The starting design is an 83-residue helical minibinder modelled against SUS1, a transcription and mRNA export factor from Diversisporales fungi.

Target sequence: MSETTENEPKYKLYETSTKHHLKSLLVKKLRDSGWTNNVKKRCGEIIKAEGADKIKISQLEDAVLSYGREMLPEEVKIELLQQISDSLDSIISSKEKT

Starting design: NELKELLDLMIDILAEEAGISDKRKKKIKRKIDKIFPGEDGSLSKEQVEEFMEILQEYFGGLPKVAKILKKIKKKAMKLAKLN

Modelled complex:
């Protein structure tokens, strides 16, 4: 008595385990590439250059985000974009079925 | 919707690893929310253009990445036509 309905879930990226899996994979790739350590090192360089008493956290975050985006490994960018592309394929396939 | 959630996840990962404040993270997410006013994952042509601008801002500049971004735009436009 097993029967698959055509109403099976269409939103696989909403699943908590899938979302956690993707996040853990990407975080691991960033850390293994040294990206996280490079960002932290850059943060320390900015604090040293500006002076800890004079820098605001928001200024630090702006500088670190700009540096972090620039230094993202190509592999990480490709993986994220591939996941977005795959999600679009899933949504399109679901809508074409109706 | 799934696409919005994937973008939110991407921004969360970048924010957490870069150590940005919740205030900055919310500002970026509000830009993403404007792209998807509907809850069913439907996209208009204008929303596809805004979606692609965000992806280009965060990921653009590399030839290999540009190829994937072109594929994503084609798929997003296909989705917009299905609605």
């Amino acid at each position: 008595m097993s029967e698959t309905t055509e109403n099976e879930p269409k939103y696989k990226l909403y699943e908590t385990s899938t979302k956690h899996h993707l996040k853990s994979l990407l975080v691991k790739k960033l850390r293994d590439s040294g990206w996280t350590n490079n960002v932290k090192k850059r943060c320390g360089e900015i604090i040293k250059a500006e002076g800890a008493d004079k820098i605001k956290i928001s200024q630090l975050e702006d500088a670190v985000l700009s540096y972090g985006r620039e230094m993202l490994p190509e592999e990480v960018k490709i993986e994220l974009l591939q996941q977005i592309s795959d999600s679009l394929d899933s949504i399109i396939s679901s809508k074409e079925k109706t | 919707n799934e696409l919005k959630e994937l973008l939110d996840l991407m921004i969360d990962i970048l924010a957490e690893e870069a150590g940005i404040s919740d205030k900055r993270k919310k500002k970026i997410k509000r830009k993403i929310d404007k792209i998807f006013p509907g809850e069913d994952g439907s996209l208009s042509k204008e929303q596809v253009e805004e979606f692609m601008e965000i992806l280009q801002e965060y990921f653009g500049g590399l030839p290999k990445v540009a190829k994937i971004l072109k594929k994503i735009k084609k798929k997003a436009m296909k989705l917009a036509k299905l609605n």

The binder's first and fourth helices make most of the contacts. The first rests against the target's L22, L26 and V27 and reaches across to its I84, while the fourth follows a largely hydrophobic stripe from the target's I78 to I92. Between them, a binder loop and two more helices meet the target's E61, L65 and R69. All structures and binding changes here are computed, and none has been measured. Each new design is made from the best so far, the working design, and compared with it.

Suppose the binder carries I20->F/F59->D/K78->D, where I20 touches the target's E61 and L65, F59 its K77, L80 and L81, and K78 its I92 and E96. Does binding weaken? Yes, it is predicted to, and no reliable pose emerges. Plausibly, D59 puts charge against leucines and D78 turns a salt bridge with the target's E96 into repulsion, though neither is tested alone.

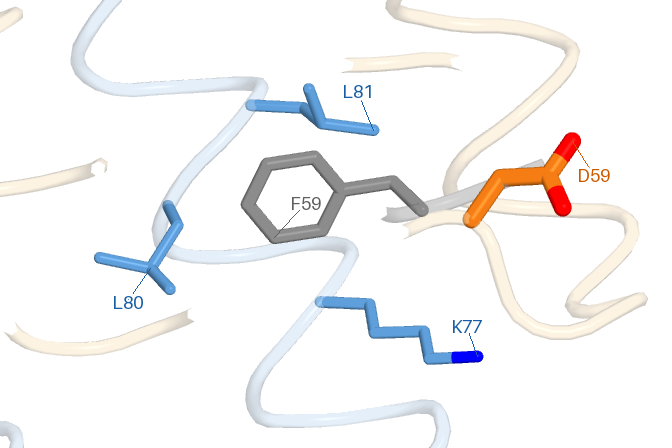
F59->D, laid onto the earlier design's pose beside the target's K77, L80 and L81, with the old side chain gray, the new one orange and target residues blue. Here and below, any dashes link polar atoms that lie close in one sampled model; a bond that most other predictions lack is treated as absent in the text.

What comes of L9->W/E57->L/L69->I? The binder's L9 lies against the target's L22 and K23, E57 grazes its R69, and L69 meets its L81. Predicted binding is about unchanged. W9 finds no lasting contact, but I69 keeps the target's L81, L57 engages its R69, and the binder's E5 pairs with its K19. Gains and losses may cancel.

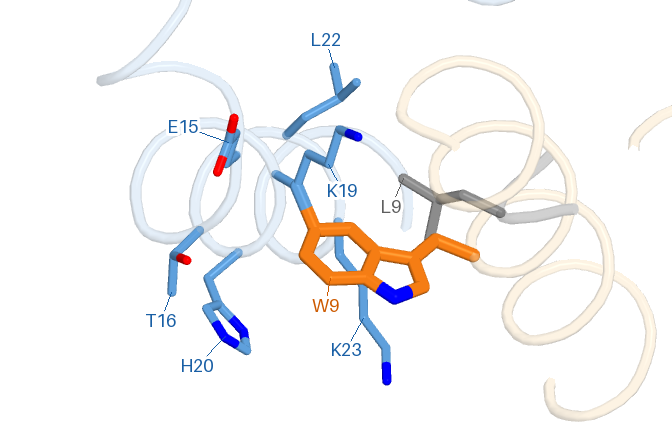
L9->W near the target's K19, L22 and K23.

Does E16->A/E17->Y help or hurt? The binder's E16 only brushes the target's K23, whereas E17 forms a salt bridge with its R31, hydrogen-bonds to T36 and touches W35. Neither, the model says. A16 has no regular partner, and Y17 settles against the target's L30 and W35, so aromatic packing may make up for the lost polar bonds.

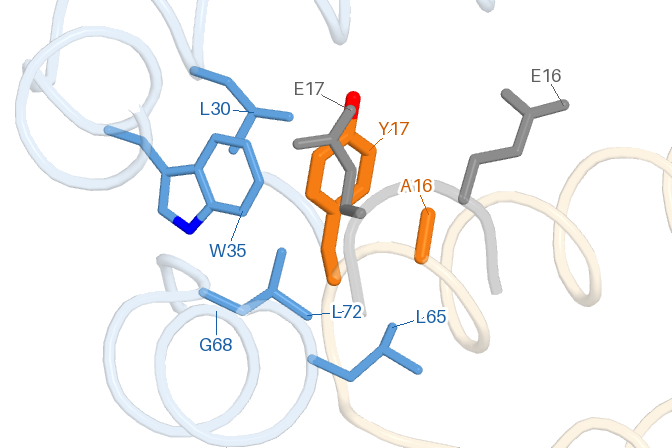
E17->Y and E16->A, with the old binder laid onto the new pose, near the target's L30 and W35.

Is it fair to call I72->F/L82->N an improvement? The binder's I72 nestles among the target's L81, I84 and S85, and L82 skims its I92, K95 and E96. No, predicted binding is worse, and the complex cannot be modelled with confidence. A rigid ring may be too bulky at position 72, but N82 could also contribute.

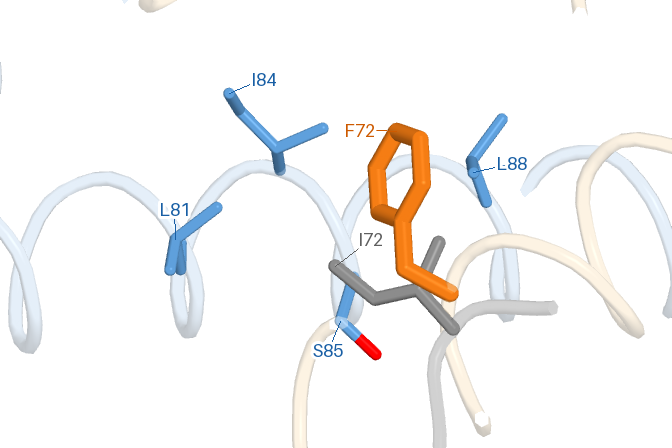
I72->F among the target's L81, I84, S85 and L88.

Would L6->V/A18->G/I72->T make a poorer binder? Besides replacing I72, it alters the binder's L6, which rests on the target's Q83 and I84, and A18, which grazes its W35. Yes, the prediction is poorer, with no dependable pose. Smaller side chains probably leave the hydrophobic surface less well covered, and glycine may loosen the first helix.

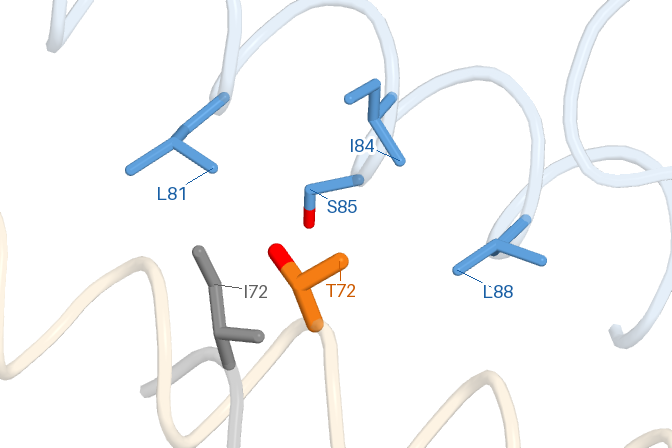
I72->T beside the target's L81, I84, S85 and L88.

How does N1->T/E57->P/K75->L fare? The binder's N1 has no stable partner and E57 only skims the target's R69, while K75 bonds to its S85, lies along L88 and forms a salt bridge with D89. Predicted binding is far worse, and the placement is uncertain. Leucine cannot make those polar bonds, and proline is likely to disrupt the third helix. Either could explain the drop.

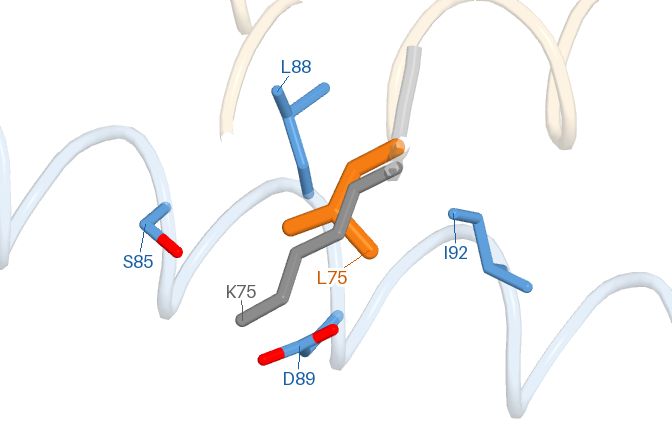
K75->L near the target's S85, L88 and D89.

Is L62->Y, in a binder loop that touches the target's E74, a help or a hindrance? In the prediction it is neither. Y62 reaches the target's K77 as well as E74, and polar bonds appear from the binder's E2 to the target's S87 and from E57 to its R69. Extra contacts with such flexible or polar side chains seem to be worth little here.

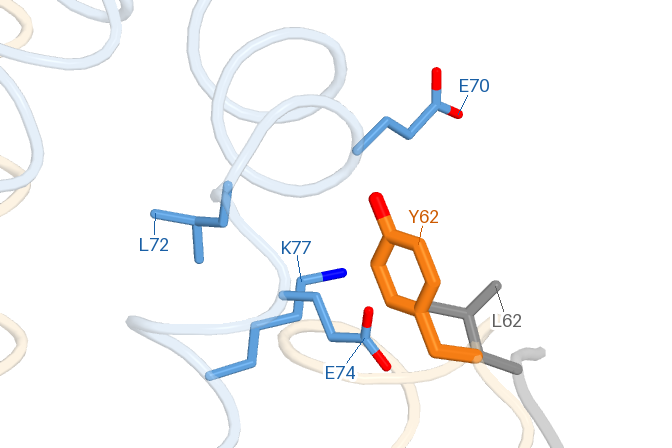
L62->Y beside the target's E74 and K77.

Would you agree that L9->M/I13->V/E17->N binds better? The binder's L9 touches the target's L22 and K23, I13 its L26 and V27, and E17 its R31, W35 and T36. The model agrees, and this becomes the working design. M9 extends to the target's L26, V13 sits on its K23 and V27, and N17 keeps only glancing contacts. Flexible methionine and compact valine may fit this face better together, though no mutation is isolated.

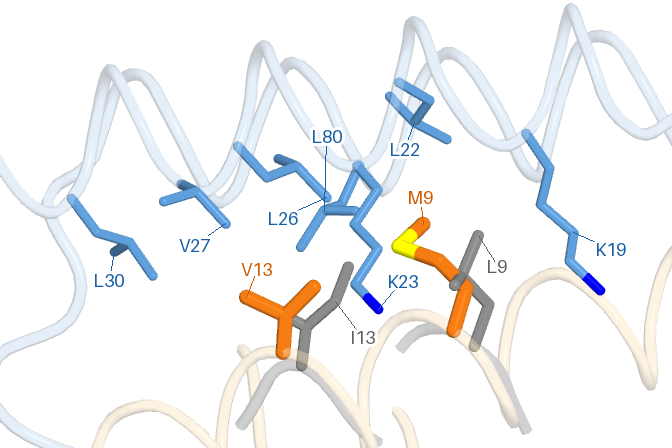
L9->M and I13->V against the target's L22, K23, L26 and V27.

If N17->D/I20->M/A76->G goes in, does binding suffer? The binder's N17 brushes the target's V27, W35 and T36, I20 covers its E61, V64 and L65, and A76 grazes its L88. Yes, the predicted loss is large, and no convincing pose remains. Glycine may destabilise the fourth helix, and aspartate may be too short to reach the target's R31, but there are no contacts to check this against.

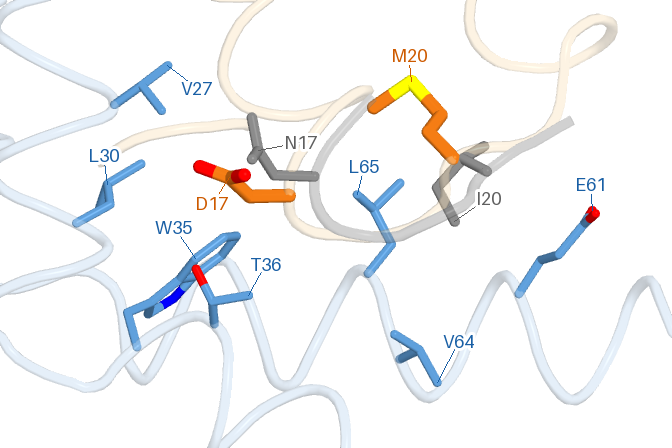
N17->D and I20->M near the target's W35, T36, E61, V64 and L65.

What happens with L6->R/L55->I, given that the binder's L6 lies on the target's Q83 and I84, and L55 only just reaches that I84? Computed binding is impaired. R6 hydrogen-bonds to the target's S87 but gives up the leucine's packing, while I55 remains marginal. A surface hydrogen bond is probably a poor trade for hydrophobic cover.

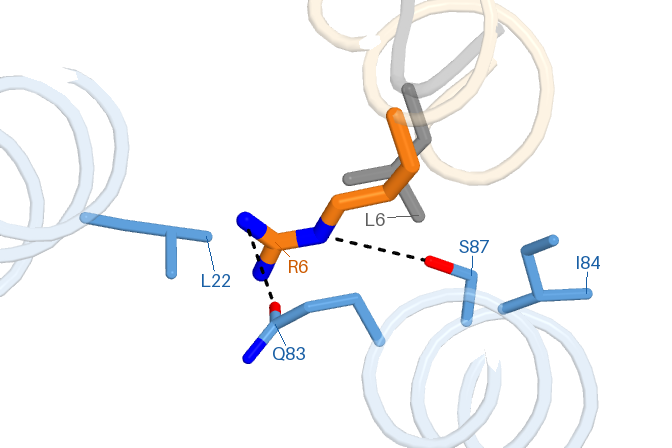
L6->R near the target's Q83, I84 and S87.

Does N17->E help or hurt, where the binder's asparagine makes only light contact with the target's V27, W35 and T36? It is predicted to help, and is carried forward. The restored glutamate regains the salt bridge with the target's R31 and the hydrogen bond to its T36, likely because it has both the charge and the reach. This suggests that the earlier gain came from M9, V13 or both, despite N17.

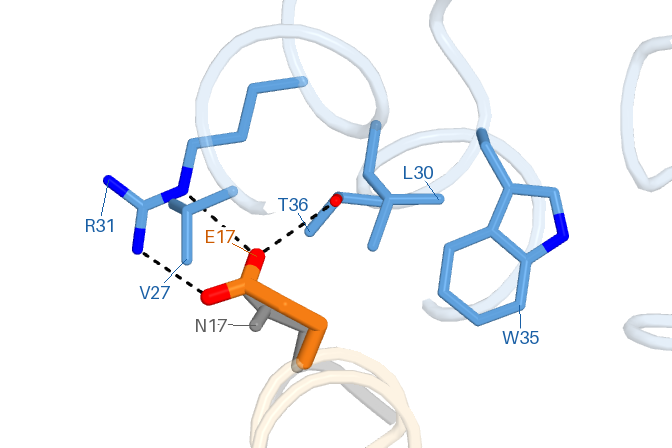
N17->E near the target's R31, W35 and T36.

Does I20->V/Y58->F deserve to be called better? The binder's I20 touches the target's E61, V64 and L65, and Y58 leans on its R69. No, the two designs are predicted to be about equal, so the working design stays. V20 loses the target's V64, while F58 keeps its R69 and adds its L72. Both swaps are conservative, and their effects may offset each other.

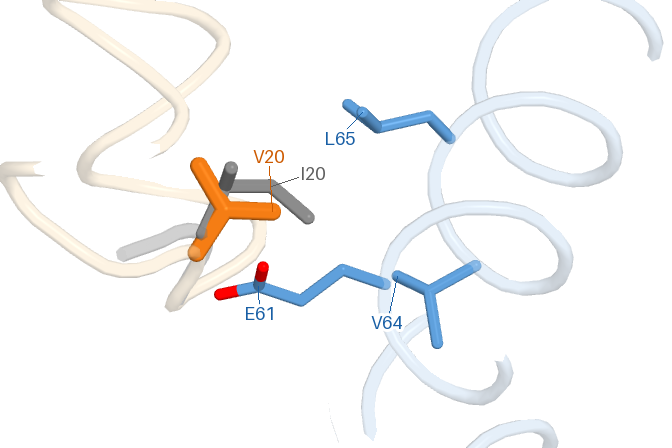
I20->V beside the target's E61, V64 and L65.

Suppose we have L3->A/L7->M/I72->L, where the binder's L3 touches the target's L88, L7 its I84, and I72 its L81, I84 and S85. Is this a poorer binder? Yes, much poorer in the model. L72 keeps the same partners, but A3 moves to the target's I84 and S87, and the binder's M7 and M10 largely lose that I84. A looser grip by the first helix may be responsible, though the contacts cannot clear L72.

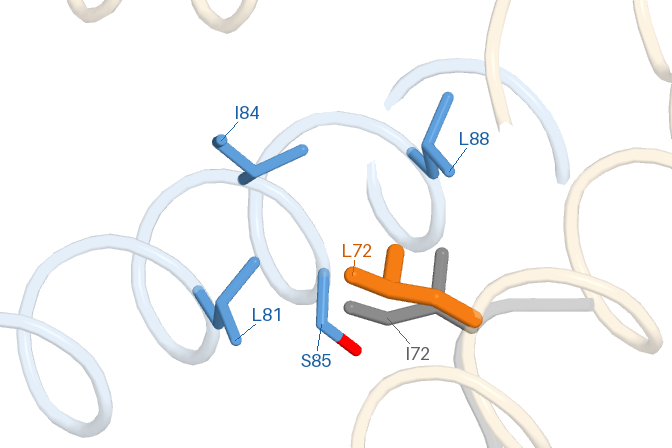
I72->L among the target's L81, I84, S85 and L88.

How would you describe the effect of E2->K/L7->A/I20->F? The binder's E2 bonds to the target's S90 and touches its I91, L7 meets its I84, and I20 its E61, V64 and L65. Predicted binding falls. F20 retains all of those partners, but K2 merely brushes the target's S87 and A7 loses contact. The cost may again lie early in the first helix, although phenylalanine at position 20 also featured in an earlier weaker design.

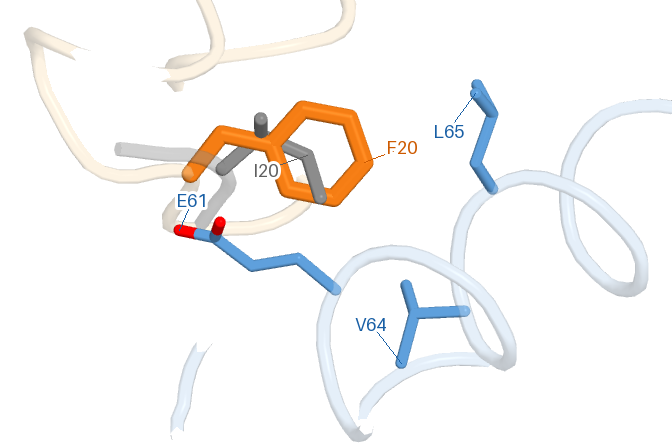
I20->F beside the target's E61, V64 and L65.

Will R24->L help or hurt? The binder's R24 forms salt bridges with the target's E61 and D62, bonds to its S58 backbone and lies along its L65. It hurts, by the model's account. L24 keeps only a nonpolar contact with the target's E61, which the binder's I20 no longer touches. With just one mutation involved, the likely reading is that this acidic patch wants a positive partner.

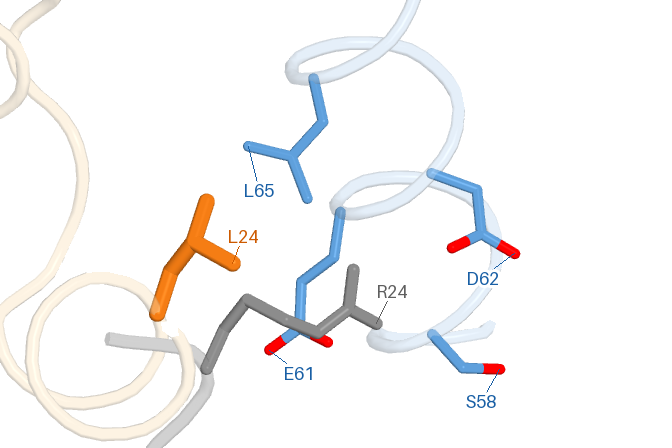
R24->L near the target's S58, E61, D62 and L65.

Is Y58->F/V65->I the better binder? The binder's Y58 rests on the target's R69, and V65 now only skims its K77, I78 and L81. Yes, it is predicted to be, and both mutations join the working design. F58 adds the target's L72, and I65 sits more fully on its K77 and L81. Isoleucine's extra carbon may fill a gap, though the benefit could depend on the pair.

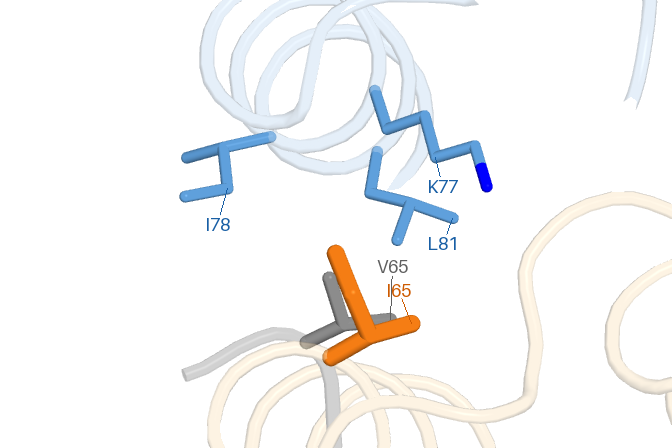
V65->I against the target's K77, I78 and L81.

With L6->W replacing the binder leucine on the target's Q83 and I84, would binding get worse? Yes, the model makes it far worse. W6 touches the target's L22 and Q83 but leaves its I84. The binder's M10 also loses that I84, and L14 loses the target's L30, suggesting that the bulky ring pushes the first helix out of place.

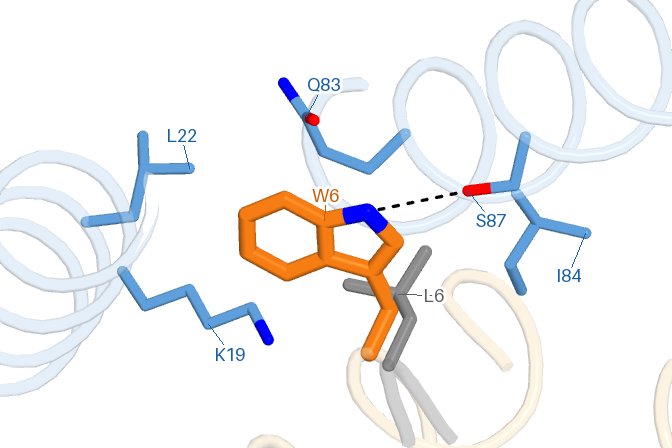
L6->W among the target's L22, Q83, I84 and S87.

Where does E5->D/A15->L/I65->T leave the design? The binder's E5 forms a salt bridge with the target's K19, A15 has no consistent contact, and I65 touches its K77 and L81. Predicted binding improves, and the mutations are kept. D5 and T65 preserve their predecessors' contacts, while L15 reaches the target's L65 and the binder's G60 backbone bonds to its K77. The new hydrophobic contact is an appealing explanation, but it is not tested separately.

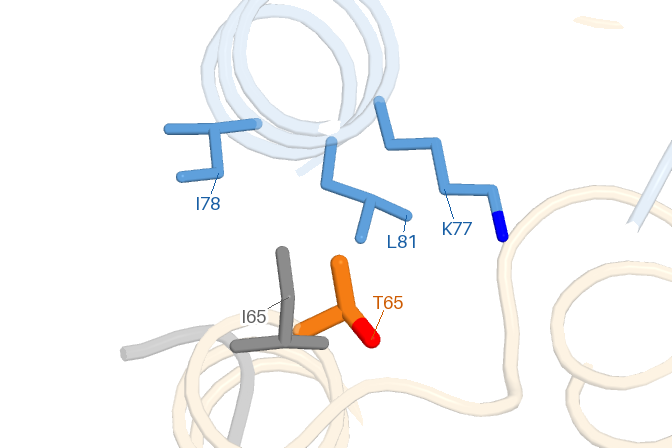
I65->T beside the target's K77, I78 and L81.

That design is the best overall, with a confidently modelled interface and far better predicted binding than the start. Its net changes are E5->D/L9->M/I13->V/A15->L/Y58->F/V65->T.

Final design: NELKDLLDMMIDVLLEEAGISDKRKKKIKRKIDKIFPGEDGSLSKEQVEEFMEILQEFFGGLPKTAKILKKIKKKAMKLAKLN

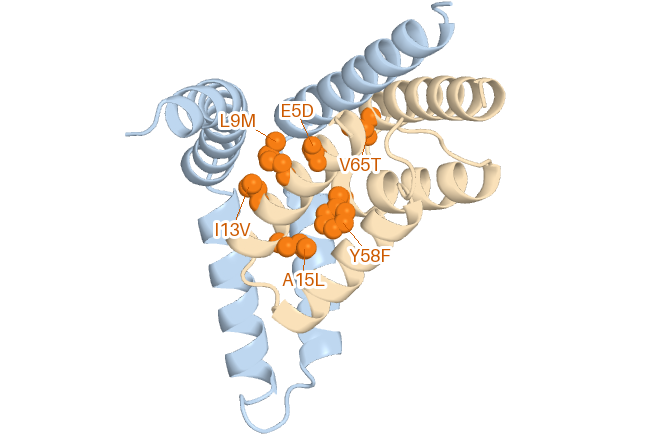
The whole final complex, with the target pale blue, the binder pale orange and the side chains that differ from the start as orange spheres.

The predictions favor a binder that covers this target's hydrophobic surfaces with medium-sized side chains. The binder's L3, L6 and M10 cover the target's L80, I84 and L88, while M9 and V13 fit its L22 to V27 stretch, and L15 and I20 share its L65. The binder's F59, I68, L69, I72 and L79 follow the stripe from the target's I78 to I92. Leucine is the best supported choice at binder position 6, and every design replacing I72 scores worse, though always with other mutations present. Binder position 65 appears to accept either isoleucine or threonine.

Around that core, the predictions favor matched charges: glutamate at binder position 17 for the target's R31, and arginine at 24 for its E61 and D62. With less direct evidence, they also favor keeping an acid at 5 for the target's K19, and lysines at 75 and 78 for its D89 and E96. The clearest things to avoid are tryptophan at binder position 6 and leucine in place of R24. Glycine or proline within helices, charge against the hydrophobic stripe, and alanine at binder positions 3 or 7 also look unfavorable, although those warnings come from combined mutations.